Mutating a minibinder against a carboxymuconolactone decarboxylase family protein

The starting design was a 63-residue minibinder with two helices and a loop at its tail. Its target was a carboxymuconolactone decarboxylase family protein from Pseudomonadota. Every structure and binding effect described here was computed, not measured.

Target sequence: MSLIPVPTREEIPEASHAIYDQLKKTLGGRVPNMFSILSLSPNALDGVRHLQGSLAKTLNVRTRHLISLAVSQVNGCQYCLSAHTYTSGLSKMTPEEILLGRQGKAADPKEHAAAAFAKKLVELRGKVPAEDVIGLRSAGYTDAEIIEIISLCAQFLLTNFINNAIDPDVDFPAVDVELGATA

Starting design: DDDEEREALIEAIQEIFAYAGDYLEEQYEKTGNEDYEKMMDALLELMVDILSELGNEDYFSFV

Predicted complex (target, then binder):
Amino acid sequence: MSLIPVPTREEIPEASHAIYDQLKKTLGGRVPNMFSILSLSPNALDGVRHLQGSLAKTLNVRTRHLISLAVSQVNGCQYCLSAHTYTSGLSKMTPEEILLGRQGKAADPKEHAAAAFAKKLVELRGKVPAEDVIGLRSAGYTDAEIIEIISLCAQFLLTNFINNAIDPDVDFPAVDVELGATA
Amino acid sequence: DDDEEREALIEAIQEIFAYAGDYLEEQYEKTGNEDYEKMMDALLELMVDILSELGNEDYFSFV
């Protein structure tokens, strides 16, 4: 149950309307409950959307999905896992690939290195040993890409925090946080 | 030029799908008929497939 009521478009500040309307268009006519709540703060909405827009151009879509799933699983965010499972499916990831990503794993070794690093980075609150950073380089990531992986982890933590703290109603097909509960 | 035309086409497609999505959402709210919700899901999948054919494979951030 959402601790902040999900606002209508008329209940959010006018300063949020341009971003809100563009988001609705981009997402096929729907605004997720989290973004409706975020729209209560034009500045927070603007910051999140700019960060998401910038980082959407990094790595590749599969690797970004794997990072989102790994981070969201560590934080136990059902809303986030449900949304990221939905979007990973739209990108044609299989249920098996999605479940691996939630575990910080992937079949492709390079993708696996990113997913495993993302999981550990969040678990350790950024205090990973130097060998983990070197390991990303050995897997074929450039220094710029290593920064992008770290930045994506922080981006997903930001929305994980909103969703875990506010507990908005899940408006995606619900996914159980417990990994042993398959559909 | 070609990028501008492609981006304009992507925006037009998104506007068309957003319009249809709004209609389906309104019908779902009025009737409670789950067929409208299924149609909204199918509509979104179709839009994503079309945009992917136009080279728009950017991540859709729903959260």

The binder's first helix lay against target Lys24 and Lys25, forming salt bridges through Asp22 and Glu15. Its second helix covered target Gly28, Tyr86 and Leu90, with Asp41 and Asp49 pairing with target Arg30 and Lys92. In the tail, Val63 rested on target Ala83 and Phe172. Each variant was made from the incumbent, the best design so far, and compared with it.

1. Phenylalanine in place of Met40, methionine in place of Asp41 and isoleucine in place of Val63 were predicted to improve binding, giving a new incumbent. Phe40 kept contact with target Arg30 and added Gly28. Met41 traded the Arg30 salt bridge for packing on target Tyr86, while binder Glu25 and Glu37 took up that arginine. Ile63 moved to target Leu27. Added nonpolar contact may have helped, though no mutation was tested alone.

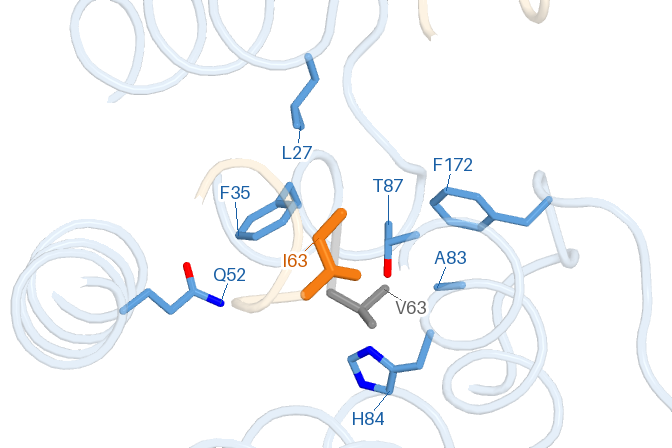
Isoleucine in place of Val63 (old side chain gray, new orange), with target residues including Leu27, Ala83 and Phe172 in blue. Only one of the repeated predictions is pictured each time, with dashes for its possible hydrogen bonds; the discussion ignores those that don't recur across predictions.

2. With methionine in place of Phe40, aspartate in place of Phe60 and isoleucine in place of Phe62, the variant ranked lower. Met40 only grazed target Arg30. Phe60 had lain against target Leu27, Thr87 and Leu90, whereas Asp60 paired with target Arg64. Ile62 left target Arg49 and Gln52 for Leu23, Thr26 and Leu27. The new salt bridge apparently could not offset the losses.

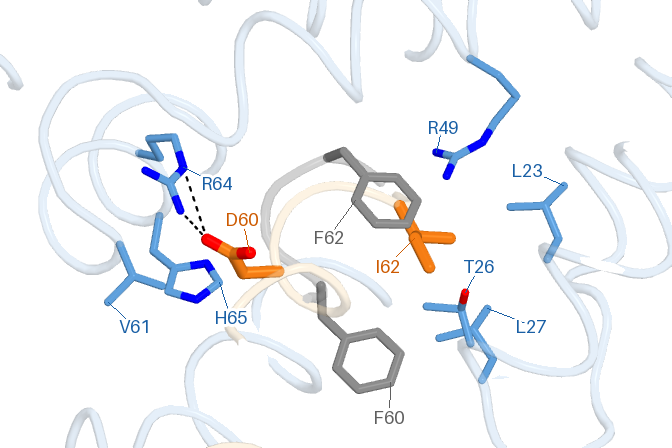
Isoleucine in place of Phe62 and aspartate in place of Phe60, with target Leu27, Arg49 and Arg64.

3. Aspartate in place of Glu11, serine in place of Ala18 and lysine in place of Leu51 left the prediction about level, so the incumbent stayed. Position 11 had no lasting target contact either way. Ser18 loosened the contact with target Lys25, while Lys51 gained a hydrogen bond to the backbone of target Thr26, perhaps in compensation.

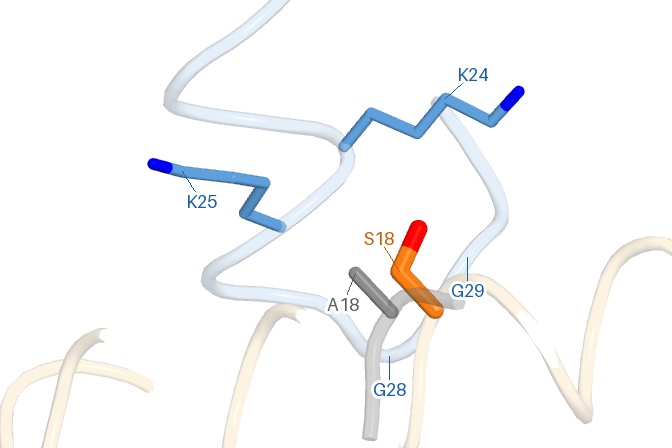
Serine in place of Ala18, with target Lys24, Lys25, Gly28 and Gly29.

4. Aspartate in place of Phe60 and tyrosine in place of Phe62 came out behind in the prediction. Asp60 again exchanged a largely nonpolar patch for target Arg64, which lost its bonds to binder Asp58 and Ser61. Tyr62 reached target Thr26 and Leu27 but gave up the backbone hydrogen bond to Gln52. Arg64 had thus changed partners, probably without net benefit.

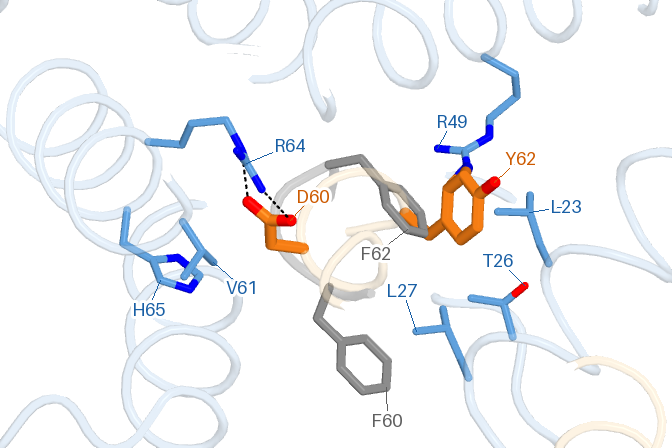
Tyrosine in place of Phe62 and aspartate in place of Phe60, with target Thr26, Leu27, Arg49 and Arg64, the old binder laid onto the new pose.

5. The predicted effect of aspartate in place of Phe62 and threonine in place of Ile63 was negative. Asp62 formed a salt bridge with target Arg49 but lost Gln52, and Thr63 shifted from target Leu27 to Thr87. Polar groups shed water at a cost when they enter an interface, which may have counted against this pair.

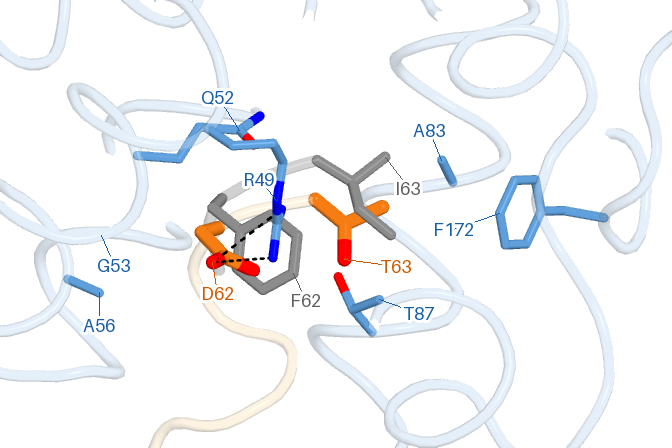
Aspartate in place of Phe62 and threonine in place of Ile63, with target Arg49, Gln52 and Thr87.

6. Phenylalanine in place of Leu44, glutamate in place of Asp58 and tryptophan in place of Tyr59 ranked about the same, and none was kept. Phe44 extended the contact with target Tyr86 to Leu27 and Leu90. Glu58 switched its salt bridge from target Arg64 to Lys57, and Trp59 lost tyrosine's hydrogen bond to the target Thr26 backbone. Gains and losses may have cancelled.

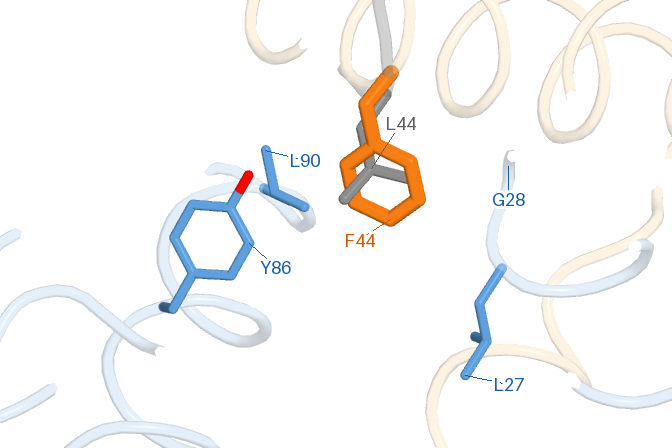
Phenylalanine in place of Leu44, with target Leu27, Gly28, Tyr86 and Leu90.

7. Glutamine in place of Glu15 and arginine in place of Phe60 were predicted to impair binding. Position 15 only brushed target Lys25 before and after. Arg60 left the phenylalanine's patch for target Val61, and binder Asp58 lost its salt bridge to target Arg64. A long, positive side chain plausibly fitted poorly near that arginine.

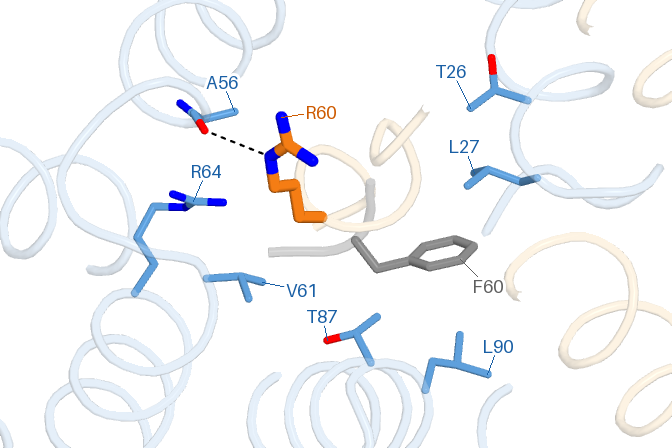
Arginine in place of Phe60, with target Leu27, Val61, Arg64, Thr87 and Leu90.

8. A variant with aspartate in place of Glu37, aspartate in place of Phe40 and histidine in place of Ser61 ranked lower. Both aspartates paired with target Arg30, but the ring's packing against Gly28 and Arg30 was gone. His61 kept the hydrogen bond to target Arg64 and added Ala56. Extra charge seemed a poor substitute for an aromatic face at position 40.

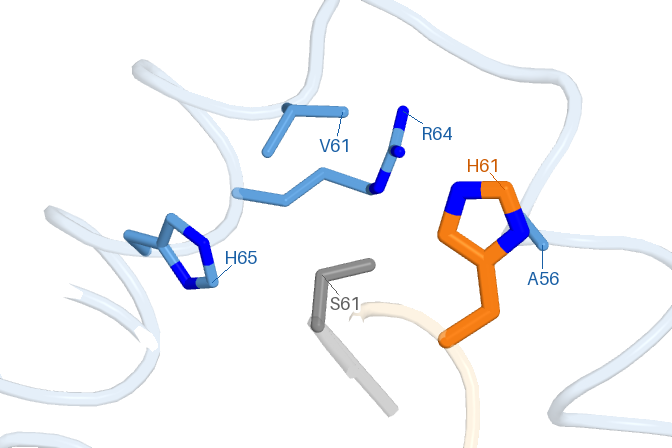
Histidine in place of Ser61, with target Ala56, Val61, Arg64 and His65.

9. Lysine in place of Met47, glutamate in place of Asp49 and glycine in place of Ser61 came out behind in the prediction. The original residues had contacted target Gly28, Lys92 and Arg64, respectively. The variant could not be placed reliably, so its contacts were unknown. A charge against Gly28 or a floppier tail could have been responsible.

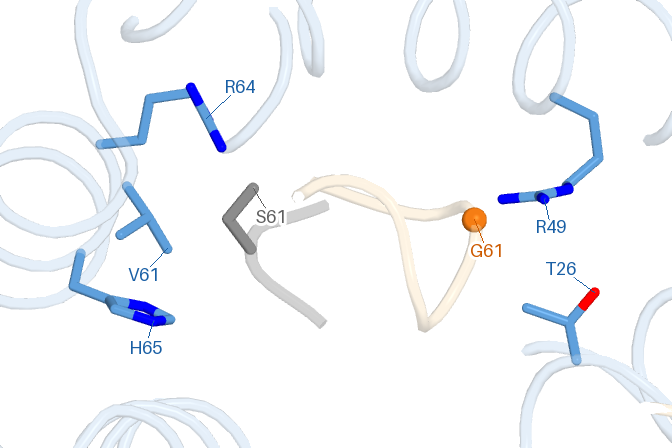
Glycine in place of Ser61, with target Arg49, Val61 and Arg64, the variant laid onto the earlier design's pose.

10. Valine in place of Gln14, leucine in place of Phe17 and valine in place of Glu57 ranked far lower. The old side chains had only skimmed the target, near Lys25, Gly28 and Val61, respectively, and the variant's position was uncertain. The contacts did not explain so large a drop.

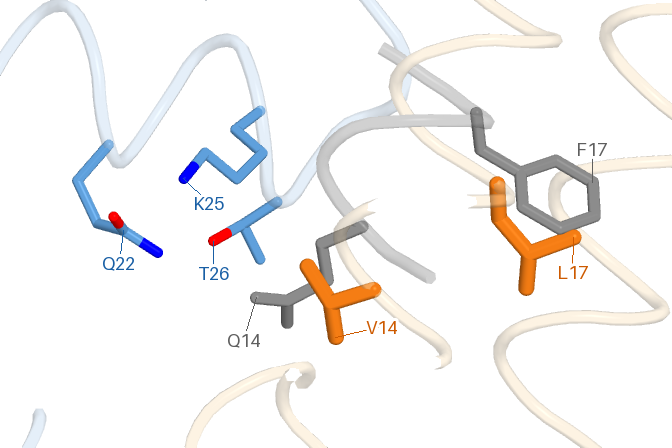
Valine in place of Gln14 and leucine in place of Phe17, with target Gln22, Lys25 and Thr26.

11. Serine in place of Ala18, histidine in place of Tyr59 and alanine in place of Phe60 had a roughly neutral predicted effect and were not kept. Ser18 stayed against target Lys25. Ala60 made little contact, but His59 moved from target Thr26 and Leu27 onto Thr87 and Leu90 and hydrogen-bonded to Ser91. A neighbor could apparently cover for the missing phenylalanine.

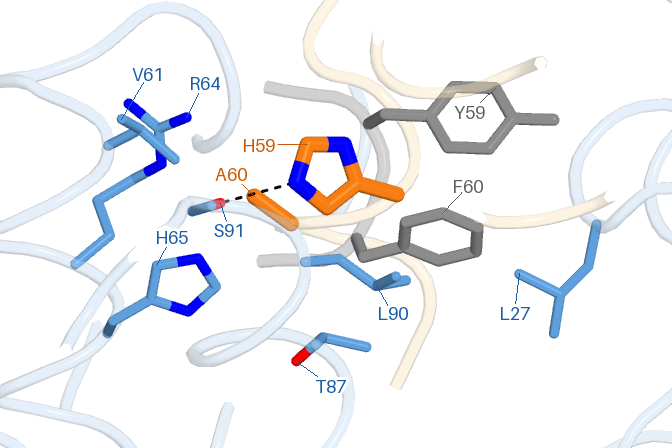
Histidine in place of Tyr59 and alanine in place of Phe60, with target Val61, Thr87, Leu90 and Ser91.

12. For arginine in place of Glu25, proline in place of Phe40 and valine in place of Phe60, the predicted effect was negative. Arg25 hydrogen-bonded to the target backbone at Gly28 and Gly29, but replaced a salt bridge to Arg30 with like charges at close range. Pro40 lost contact and may have strained its helix. Val60 retained only target Leu90.

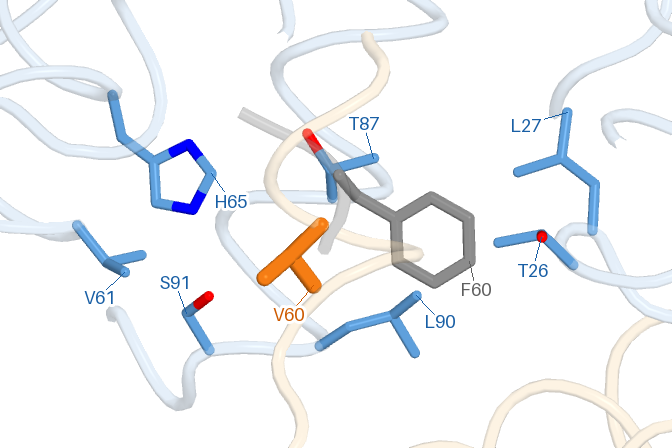
Valine in place of Phe60, with target Leu27, Thr87 and Leu90.

13. Phenylalanine in place of Leu44, alanine in place of Phe60 and proline in place of Phe62 came out far ahead in the prediction and became the incumbent. Phe44 spanned target Leu27, Gly28, Tyr86 and Leu90, including surface that Ala60 had vacated. Pro62 left target Arg49 and Gln52 for Ala83, Thr87 and Phe172, and binder Glu57 replaced Asp58 as partner to target Arg64. Phe44 and Ala60 had each appeared in neutral variants, suggesting that the gain needed the combination or the proline, which can stiffen a loop.

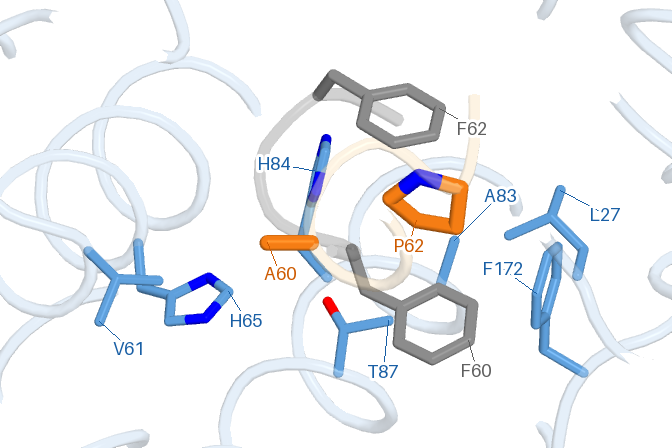
Proline in place of Phe62 and alanine in place of Phe60, with target Val61, Ala83, Thr87 and Phe172, the old binder laid onto the new pose.

14. Aspartate in place of Glu25 and asparagine in place of Glu37 ranked higher, and both were carried forward. Asp25 kept the salt bridge to target Arg30, while Asn37 exchanged its own for a hydrogen bond. Binder Phe40 gained target Gly29, though binder Glu45 lost its pairing with target Lys92. The shorter side chains perhaps let the ring settle closer.

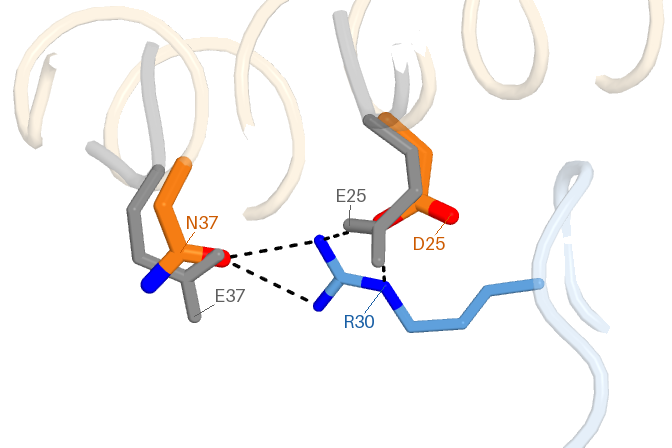
Aspartate in place of Glu25 and asparagine in place of Glu37, with target Arg30.

15. Glutamate in place of Asp25, valine in place of Ala60 and histidine in place of Ser61 ranked far lower. Glu25 still paired with target Arg30. Val60 pressed on target Val61 and His65, and His61 reached target Phe156, where their predecessors had made only light contacts. Binder Phe44 lost target Gly28, and binder Pro62 lost target Ala83. The added bulk may have displaced the tail.

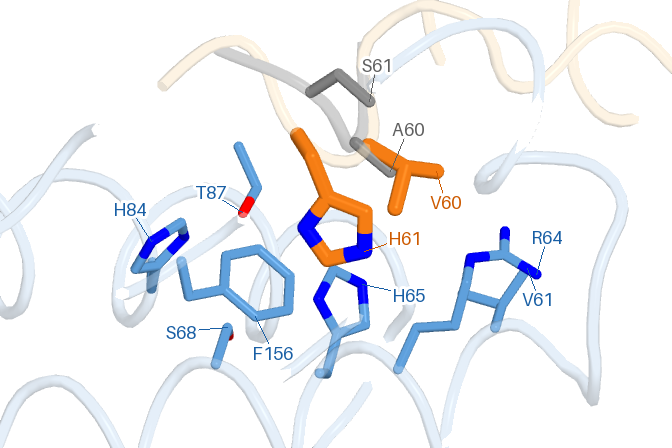
Histidine in place of Ser61 and valine in place of Ala60, with target Val61, His65, Thr87 and Phe156.

The best design overall was variant 14, which also carried the mutations of variants 1 and 13. It ranked far higher than the start, and its interface was predicted with confidence.

Final design: DDDEEREALIEAIQEIFAYAGDYLDEQYEKTGNEDYNKMFMALFELMVDILSELGNEDYASPI

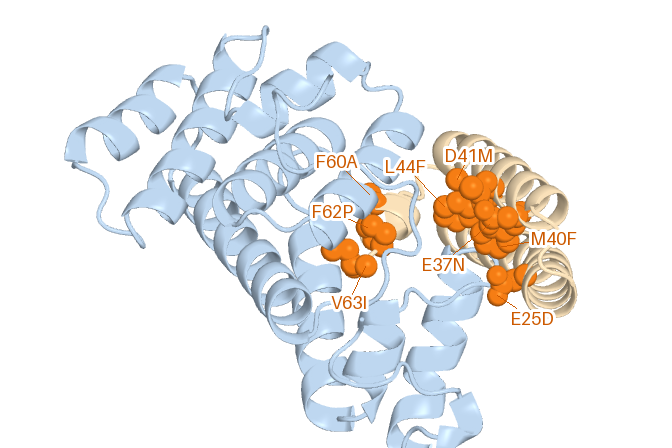
The final complex, with the target pale blue, the binder pale orange and the side chains that differ from the start as orange spheres.

The predictions favored a nonpolar center on the binder's second helix: aromatic rings at 40 and 44 over target Leu27 to Arg30, Tyr86 and Leu90, flanked by Met41, Met47 and Val48. In the tail, they favored Tyr59 against target Leu90 and Ser91, small residues at 60 and 61, and proline at 62 near target Ala83 and Phe172. Nonpolar Ile63 ended up among target Met34, Tyr79, Cys80, Ala83, His84 and Phe172.

Around this center, the favored design met the target's positive residues with acids: Glu15 for Lys25, Asp22 for Lys24, Asp25 (aided by neutral Asn37) for Arg30, Asp49 for Lys92 and Glu57 for Arg64. Because mutations always came in groups, each preference remained an inference. On that footing, the predictions argued against losing the ring at binder position 40, a positive charge at 25, charged residues or valine at 60, histidine or glycine at 61, and polar replacements at 62 and 63.